Minibinder designs against an HK97 gp10 family phage protein

The target was an HK97 gp10 family phage protein from Nitrobacteraceae, possibly a single domain of it.

Target sequence: MAVNNLNFAAQVDSWVRETEARMKAVRDTAAEEVIDKMREYTPVDYGFLAGTIQASVDEPVPIDPSKTNAANAHIAADASAGQISLVIANAPLESTIYGCFTMSYALYVNYGTSKMAPRAMVQRAATEWPQIVSSAVTRAKARAGAA

Starting binder sequence: MIERKDIEEELKKQKTPEEVKKVYKKYDDEFFKELKKAMKEIFIDKNFIFLNSKKKIKKLIVYK

The predicted pose of the binder on its target:
């Protein structure tokens, strides 16, 4: 009885640490994928808006008023993806992760105007969330079983 | 929620390494089920999307 307790305490500590790492991996993968869907659903006509997407922790990234046109708003796709990935990787498990368009023009494109139909890239990305989570969990389960 | 002491108590009842592995497999399966539930919701506001702010993911494993 007491020997069995001592034998399992370290194993359970290891399981807890591994399981916390799995929680974070699933959270990170799902967050990156849903923000990637925001990019994917950004209309080609307004492709520079995809380069304004940034991730943040616990507070949304504010709209940057200096971003007034395609040339001054745009960040190359690799740099945008890198920022997003780095922020998510460093986000504590307890934190809220945001994915934000940082140019006000994205509001007109997403919600539409009297002359422009809404493109709804934020809403369309959100509709993917159940599939994104389910897929990330399934892949994490497969990796746990293979070990 | 999965409590550390419940795992330890169940492991004490097992007689073989194979039975111990089955206990861990059971708690792995329960964990992934609960994780999927904890990640169920995503939110939209204006120009941004965000994950559930209630910290439900952290509470899946309780050390107390």
């Amino acid at each position: 009885m007491a020997v069995n307790n001592l034998n399992f305490a370290a194993q359970v500590d290891s399981w807890v640490r591994e399981t916390e790492a799995r929680m974070k991996a699933v959270r990170d993968t799902a967050a990156e994928e849903v923000i990637d869907k925001m990019r994917e659903y950004t209309p080609v006509d307004y492709g520079f808006l995809a380069g304004t997407i940034q991730a943040s922790v616990d507070e949304p990234v504010p709209i940057d008023p200096s971003k007034t046109n395609a040339a001054n708003a745009h960040i190359a796709a690799d740099a945008s993806a890198g920022q997003i990935s780095l922020v998510i990787a460093n986000a504590p498990l307890e934190s809220t992760i945001y994915g934000c368009f940082t140019m006000s023009y994205a509001l007109y494109v997403n919600y539409g105007t009297s002359k422009m139909a809404p493109r709804a890239m934020v809403q369309r990305a959100a509709t993917e969330w159940p599939q994104i989570v389910s897929s990330a969990v399934t892949r994490a389960k497969a990796r746990a079983g293979a070990a | 929620m999965i409590e550390r002491k419940d795992i330890e108590e169940e492991l004490k009842k097992q007689k073989t390494p194979e039975e111990v592995k089955k206990v861990y497999k059971k708690y792995d399966d329960e964990f992934f089920k609960e994780l999927k539930k904890a990640m169920k919701e995503i939110f939209i506001d204006k120009n941004f999307i965000f994950l559930n702010s209630k910290k439900k993911i952290k509470k899946l494993i309780v050390y107390k």

All structures and binding effects described here were computed with a model, and none was measured.

In the first design, the R4K+I57L swaps were predicted to boost affinity for the target. In the binder's first helix, K4 kept arginine's salt bridge to target D13 and its contact with V12, but gave up a hydrogen bond to the A9 backbone. In the third helix, L57 still lay against target M23 and L93 and also reached R27. Binder D29 gained a salt bridge to target K141 as well. The added contacts may have outweighed the lost bond, though neither swap was tested alone. This design became the running best.

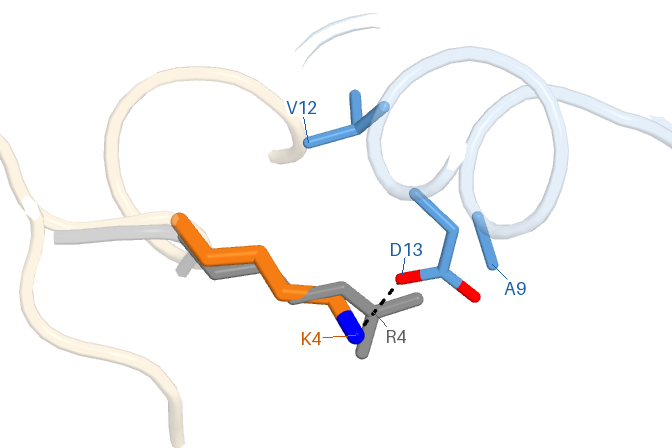
R4K beside target A9, V12 and D13, with the old side chain in gray, the new one in orange and target residues in blue. Dashes in these pictures mark polar contacts in a single prediction; the text follows the consensus of the predictions, so the two can differ.

The model estimated that Y24F+K46G did not change binding. Without its hydroxyl, the second-helix ring at binder position 24 touched target Q11 and V12 in addition to W15. Loop residue 46 bonded to target Y111 through its backbone, which glycine could do just as well, so the lysine side chain seemed dispensable. Neither swap was kept.

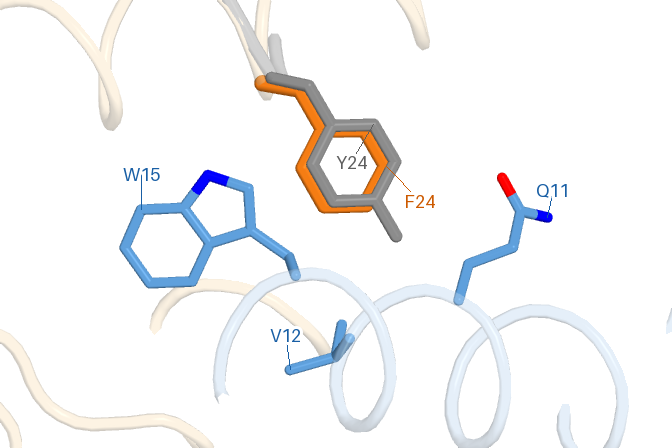
Y24F with target Q11, V12 and W15.

With I44L+I49V, the binder was likely poorer than the running best. Both positions lay in its short strands. L44 held on to target A126 and picked up W129, but left V122 and Q123. V49 kept the backbone bond to target G99 and the contact with M38, and met V34, but no longer reached A125 or A126. Together the swaps loosened the grip on the target helix carrying V122 to A126, a plausible cause of the decline, and both were discarded.

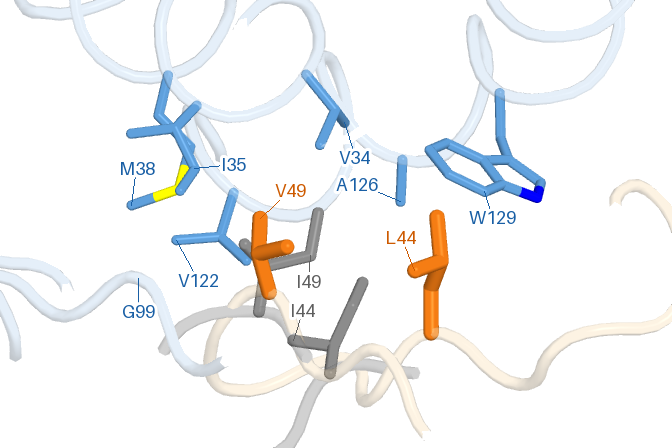
I49V and I44L among target V34, I35, M38, G99, V122, A126 and W129.

In this model, I42L+F48H appeared to leave the binder no better or worse at binding. Loop residue L42 stayed against target A126 and W129 but lost V34, which binder I49 now touched. In the second strand, H48 covered target P60, Y98 and C100 as phenylalanine had, suggesting that a more polar ring could serve there. The running best stood.

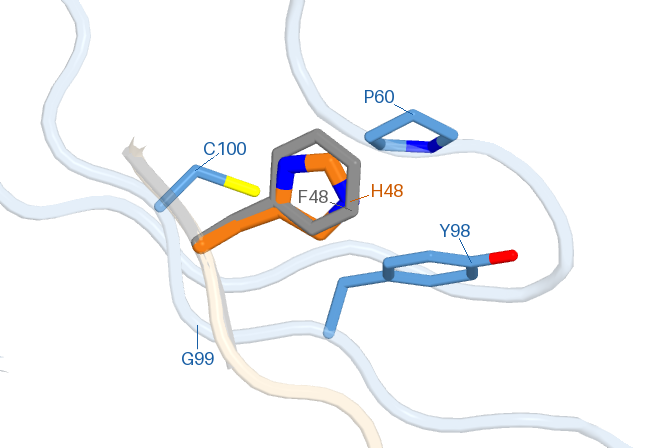
F48H with target P60, Y98, G99 and C100.

The N47L+L51V swaps were predicted to compromise affinity severely. Binder N47, just before the second strand, had touched target I63 and L107 and hydrogen-bonded to the F101 backbone through both its own backbone and its amide. Leucine, which has no side-chain amide, lost all of this and only grazed G99. At the strand's other end, V51 lost leucine's contacts with target A31, I97 and W129, along with the backbone bond to I97. The pairing between binder and target strands seems to have come undone at both ends, and the design was dropped.

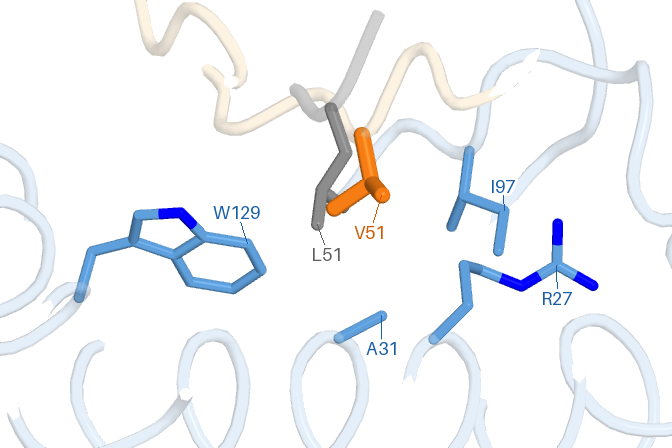
L51V with target R27, A31, I97 and W129.

By the model's estimate, E8L+Y27N+L51M left binding unchanged. Flexible, nonpolar M51 reproduced leucine's contacts with target A31, I97 and W129 and preserved the backbone bond. In the binder's first helix, L8 traded target V12 for F8 and A9, while in the second, N27 still touched target W15 despite having no ring. None was carried forward.

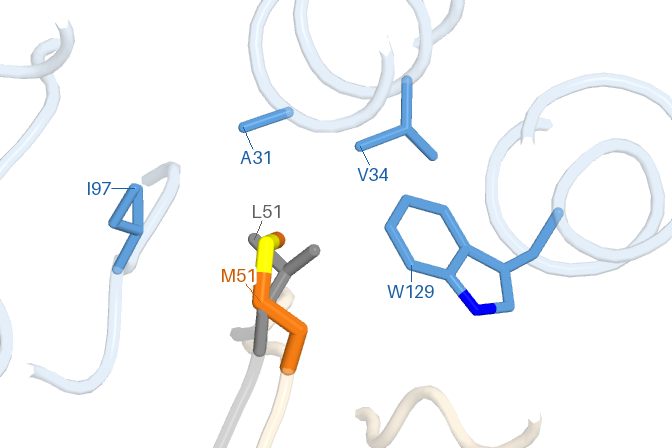
L51M with target A31, V34, I97 and W129.

The V20T+F32Y+F48W design was likely on par with the running best. In the binder's second helix, the more polar T20 let go of target V3 and F8. Y32 kept V137, A140 and K141, lost A144 and formed a hydrogen bond to target R22. W48 occupied the same patch as the phenylalanine and histidine before it. Gains and losses may have cancelled, and the swaps were set aside.

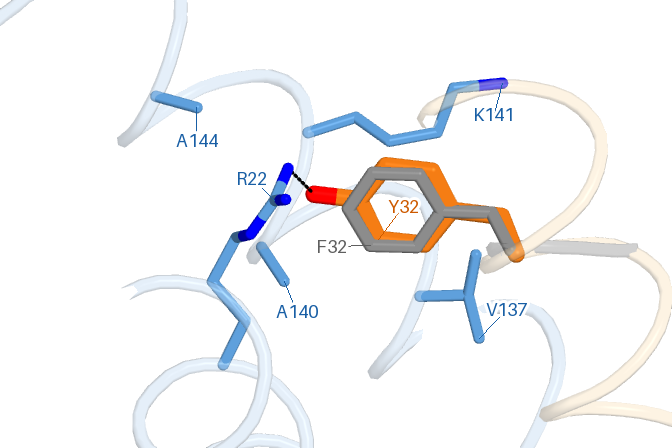
F32Y with target R22, V137, A140, K141 and A144.

In this model, K12R+M39F+I49A appeared to make the binder far worse at binding. R12, in the first helix, touched target F8 as lysine had. F39, at the end of the second helix, kept target V26, R27 and V133 and its backbone bond to W129, but no longer nestled against that tryptophan. A49 retained only its backbone bond to target G99, leaving M38, A125 and A126 uncovered. Emptying that nonpolar pocket was a likely cause, although the rigid ring at 39 could have contributed. The design was rejected.

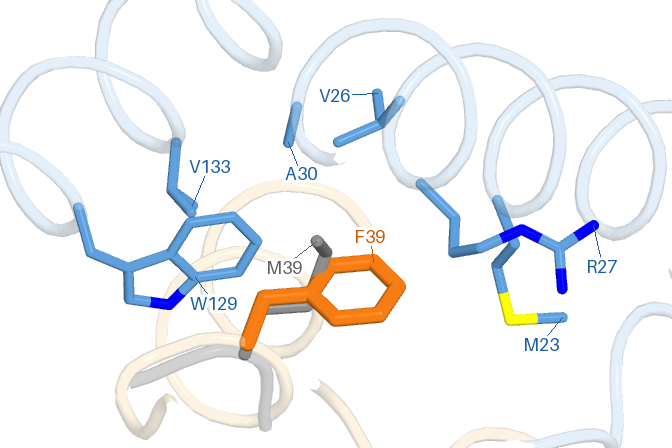
M39F among target M23, V26, R27, A30, W129 and V133.

The D29E+F31V+L51Y swaps were expected to spare affinity. In the binder's second helix, the longer E29 maintained the salt bridge to target K141, and the smaller V31 still reached T19 and M23 while adding W15. Y51 shifted from target A31 and I97 toward R27, but kept W129 and the backbone bond to I97. Nearby, binder S53 gained hydrogen bonds to target R27 and the L93 backbone, perhaps compensating. The running best was retained.

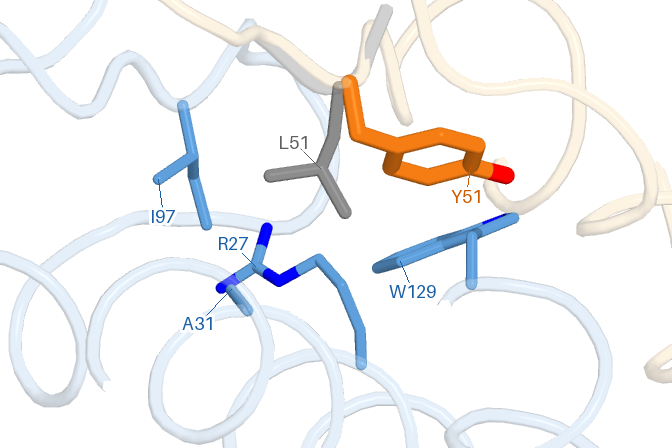
L51Y with target R27, A31, I97 and W129.

The model found that I2F+Y24G made no difference to binding. Near the binder's N-terminus, F2 rested on target W15 as isoleucine had, whereas G24 lost that contact entirely. Binder I7, Y27 and I61 also bordered this tryptophan, which may explain why a whole ring could go at no apparent cost. Neither swap was adopted.

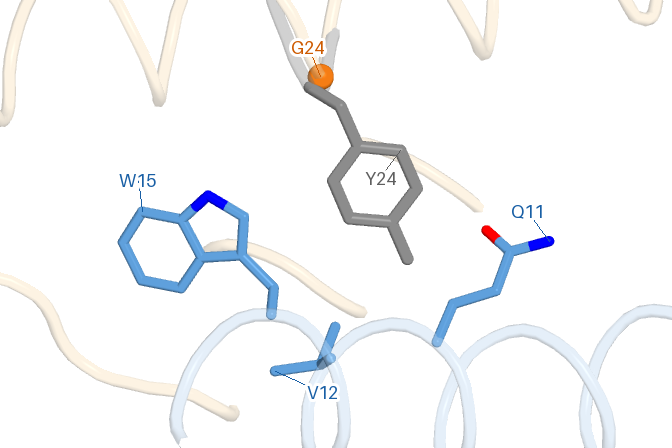
Y24G with target Q11, V12 and W15.

With I7V+T16N, the binder was likely level with the running best. The shorter V7, in the first helix, kept target V12 but fell short of W15. Binder T16, in the following loop, had only brushed target M1 and V3, and asparagine made no lasting contact. These contacts seemed to matter little, and the swaps were not kept.

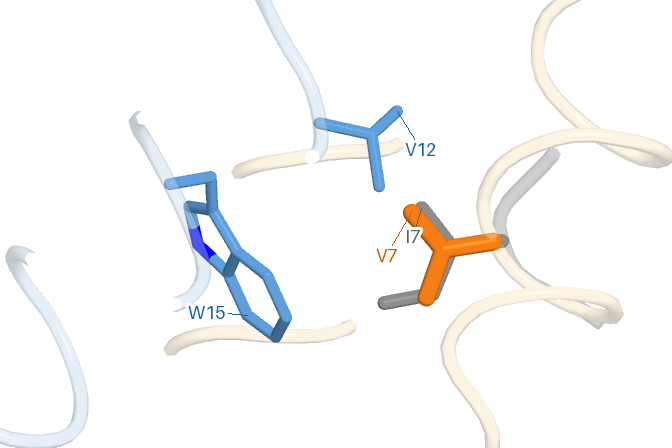
I7V with target V12 and W15.

In this model, K12R+E41A+D45N appeared neither to help nor to hurt binding. Binder R12 only skimmed target N5 and F8, where lysine had rested on F8. Loop position 41 stayed at the fringe of target W129, and N45, in the first strand, lost aspartate's faint contact with Y111. The result suggested that M39F or I49A, more than K12R, lay behind the earlier large loss. The running best stayed as it was.

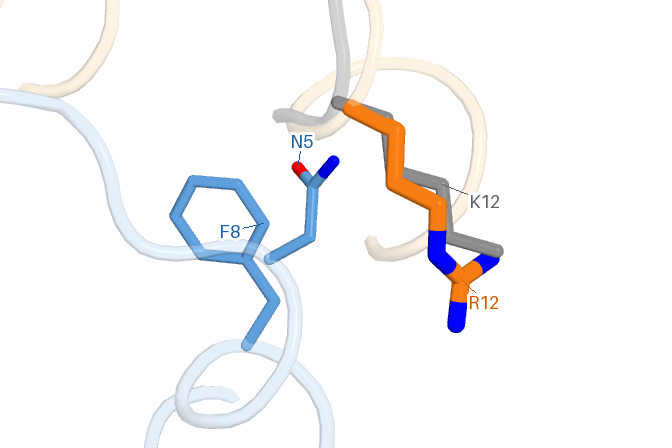
K12R with target N5 and F8.

The F31Y+K58R swaps were predicted to weaken affinity. In the binder's third helix, R58 formed a salt bridge with target E94, which lysine had scarcely reached. Y31, however, kept target T19 and gained W15 at the expense of M23, and neighboring binder F32 lost target A144. Both phenylalanine and valine at 31 had held M23, so the hydroxyl may have displaced the ring from that nonpolar surface. The design was discarded despite its new salt bridge.

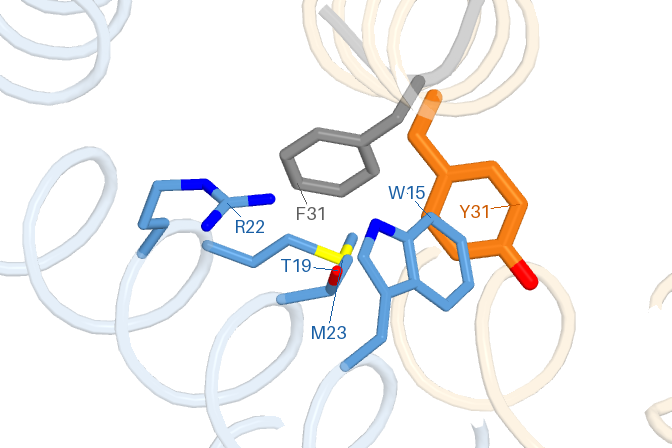
F31Y with target W15, T19, R22 and M23.

The model estimated that T16P+I61V diminished binding. Like asparagine earlier, binder P16 had no lasting target contact, though proline also restricts the backbone. In the binder's C-terminal loop, V61 kept target W15 and V16 but lost T19. Elsewhere, binder L35 came away from target M23, and binder E8 drew near the like-charged target D13. Thinner packing around T19 and M23 was one possible cause. Neither swap went forward.

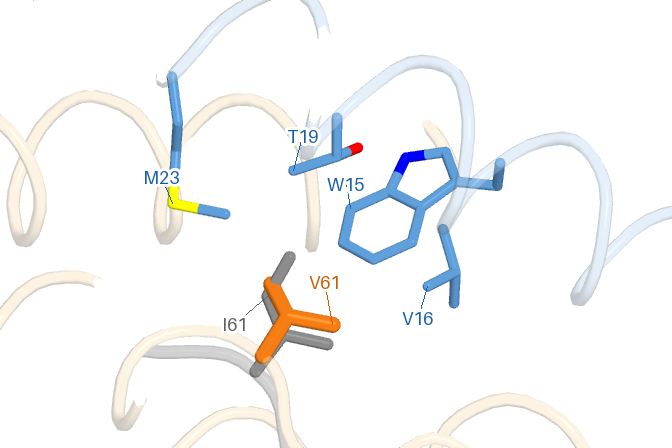
I61V with target W15, V16, T19 and M23.

The L11M+Y27W design likely bound about as well as the running best. In the binder's first two helices, M11 lay against target F8 and W27 against W15, just as their predecessors had, so the larger ring bought nothing new. Binder E8 again approached target D13, which argued against that repulsion alone explaining the previous loss. The swaps were left behind.

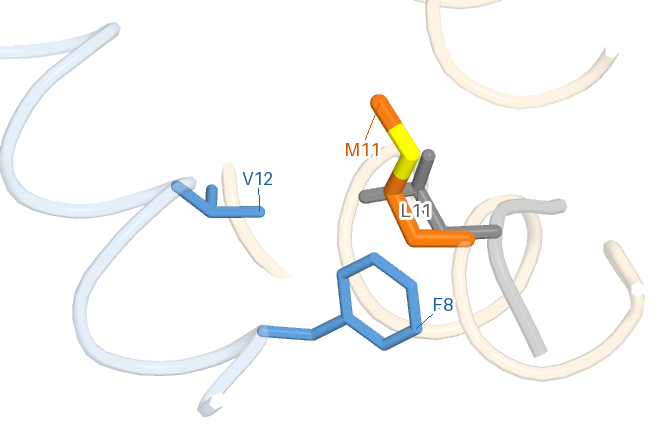
L11M with target F8 and V12.

In this model, F32L+F50I+L51W appeared to leave the binder worse at binding. L32 kept target V137 and K141 but lost A140 and A144, and the salt bridge from binder D29 disappeared. In the second strand, I50 kept target Y98 but lost T96. W51 made the same contacts as the tolerated tyrosine, so the loss of the two phenylalanine rings was the more natural suspect, though tryptophan's bulk could not be excluded. The design was dropped.

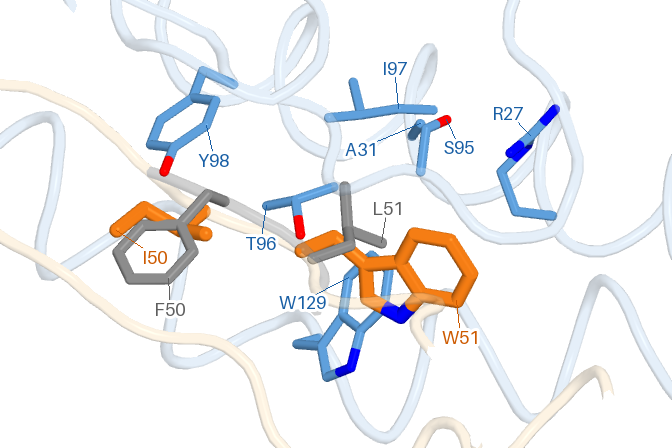
L51W and F50I with target R27, A31, S95, T96, I97, Y98 and W129.

The Y24F+M39L+N52D swaps were predicted to raise affinity. Binder F24 again spread across target Q11, V12 and W15. L39 kept target R27 and V133 and the backbone bond to W129, but lost methionine's side-chain contacts with V26 and W129. Just past the second strand, D52 kept asparagine's hydrogen bond to target T96 and settled more closely against it. Y24F had earlier brought no gain alongside K46G, and the contacts did not clearly explain this one. All three swaps entered the new running best.

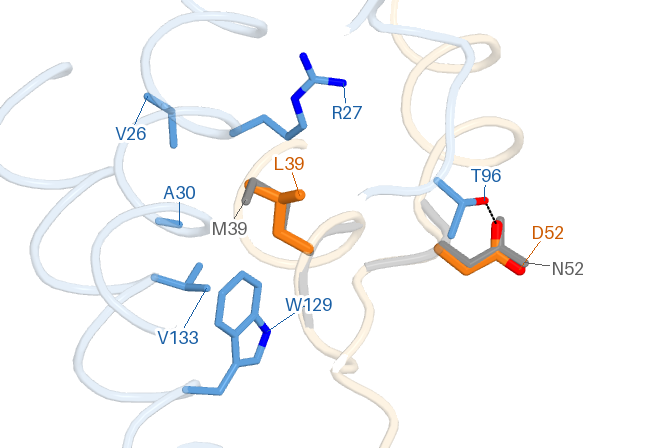
M39L and N52D with target V26, R27, A30, T96, W129 and V133.

The model estimated that L60I+Y63K boosted binding over that new running best. In the binder's third helix, I60 touched target M23 as leucine had. Near the C-terminus, K63 kept the contact with target V16 and replaced tyrosine's hydrogen bond to E20 with a salt bridge, while binder I61 gained contact with target W15. The charge pairing was a plausible source of the gain, although the swaps were not separated. Both were kept.

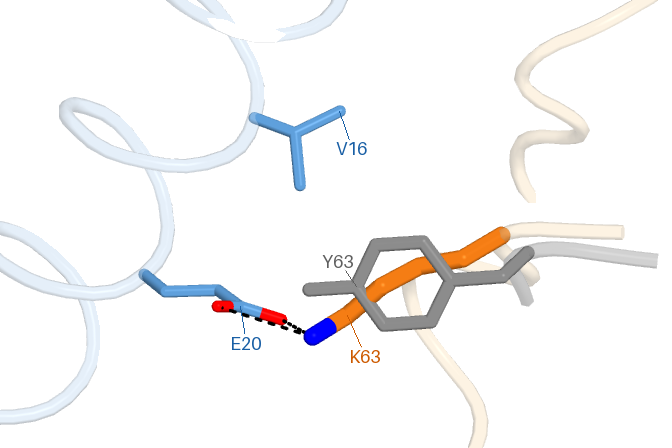
Y63K with target V16 and E20.

The best design overall carried R4K+Y24F+M39L+N52D+I57L+L60I+Y63K. It was predicted to bind far better than the starting binder, and the model was confident in its interface.

Final binder sequence: MIEKKDIEEELKKQKTPEEVKKVFKKYDDEFFKELKKALKEIFIDKNFIFLDSKKKLKKIIVKK

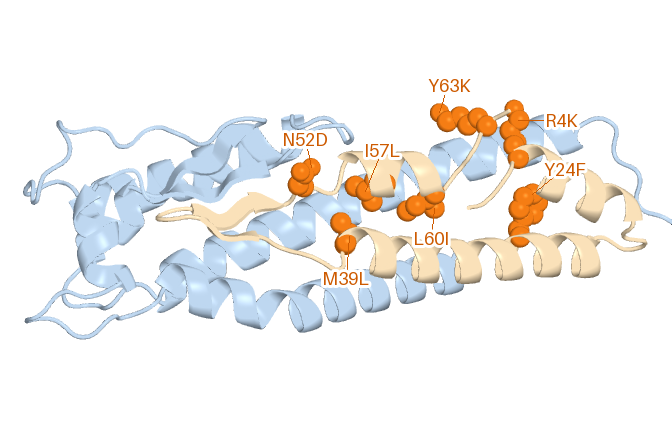
The final complex, with the target in pale blue, the binder in pale orange and side chains that differ from the start as orange spheres.

Taken together, the predictions favored a binder strand paired with target I97, G99 and F101, supported by nonpolar side chains against the surrounding helices. Since swaps always came in groups, each preference was an inference. The strand region did best with asparagine at binder position 47 and isoleucine at 44 and 49, filling the space by target M38 and V122 to A126. Position 48 accepted each ring tried, 50 was safest as phenylalanine, and 51 accepted leucine, methionine or tyrosine.

Outside the strands, the predictions favored a ring at binder position 32 against target V137 to A144, leucine at 39, a nonpolar residue at 31 that reached target M23, and isoleucine at 61 reaching T19. The improved designs also had leucine at 57 and isoleucine at 60 beside target M23, aspartate at 52 beside T96, and lysines at 4 and 63 facing D13 and E20. Binder positions 2, 7, 8, 11, 24 and 27 tolerated change. The swaps to avoid, going by the poorer designs, were chiefly those that broke the strand pairing (N47L+L51V), shortened I49 or I61, brought a hydroxyl to 31 or a ring to 39, or removed the rings at 32 and 50.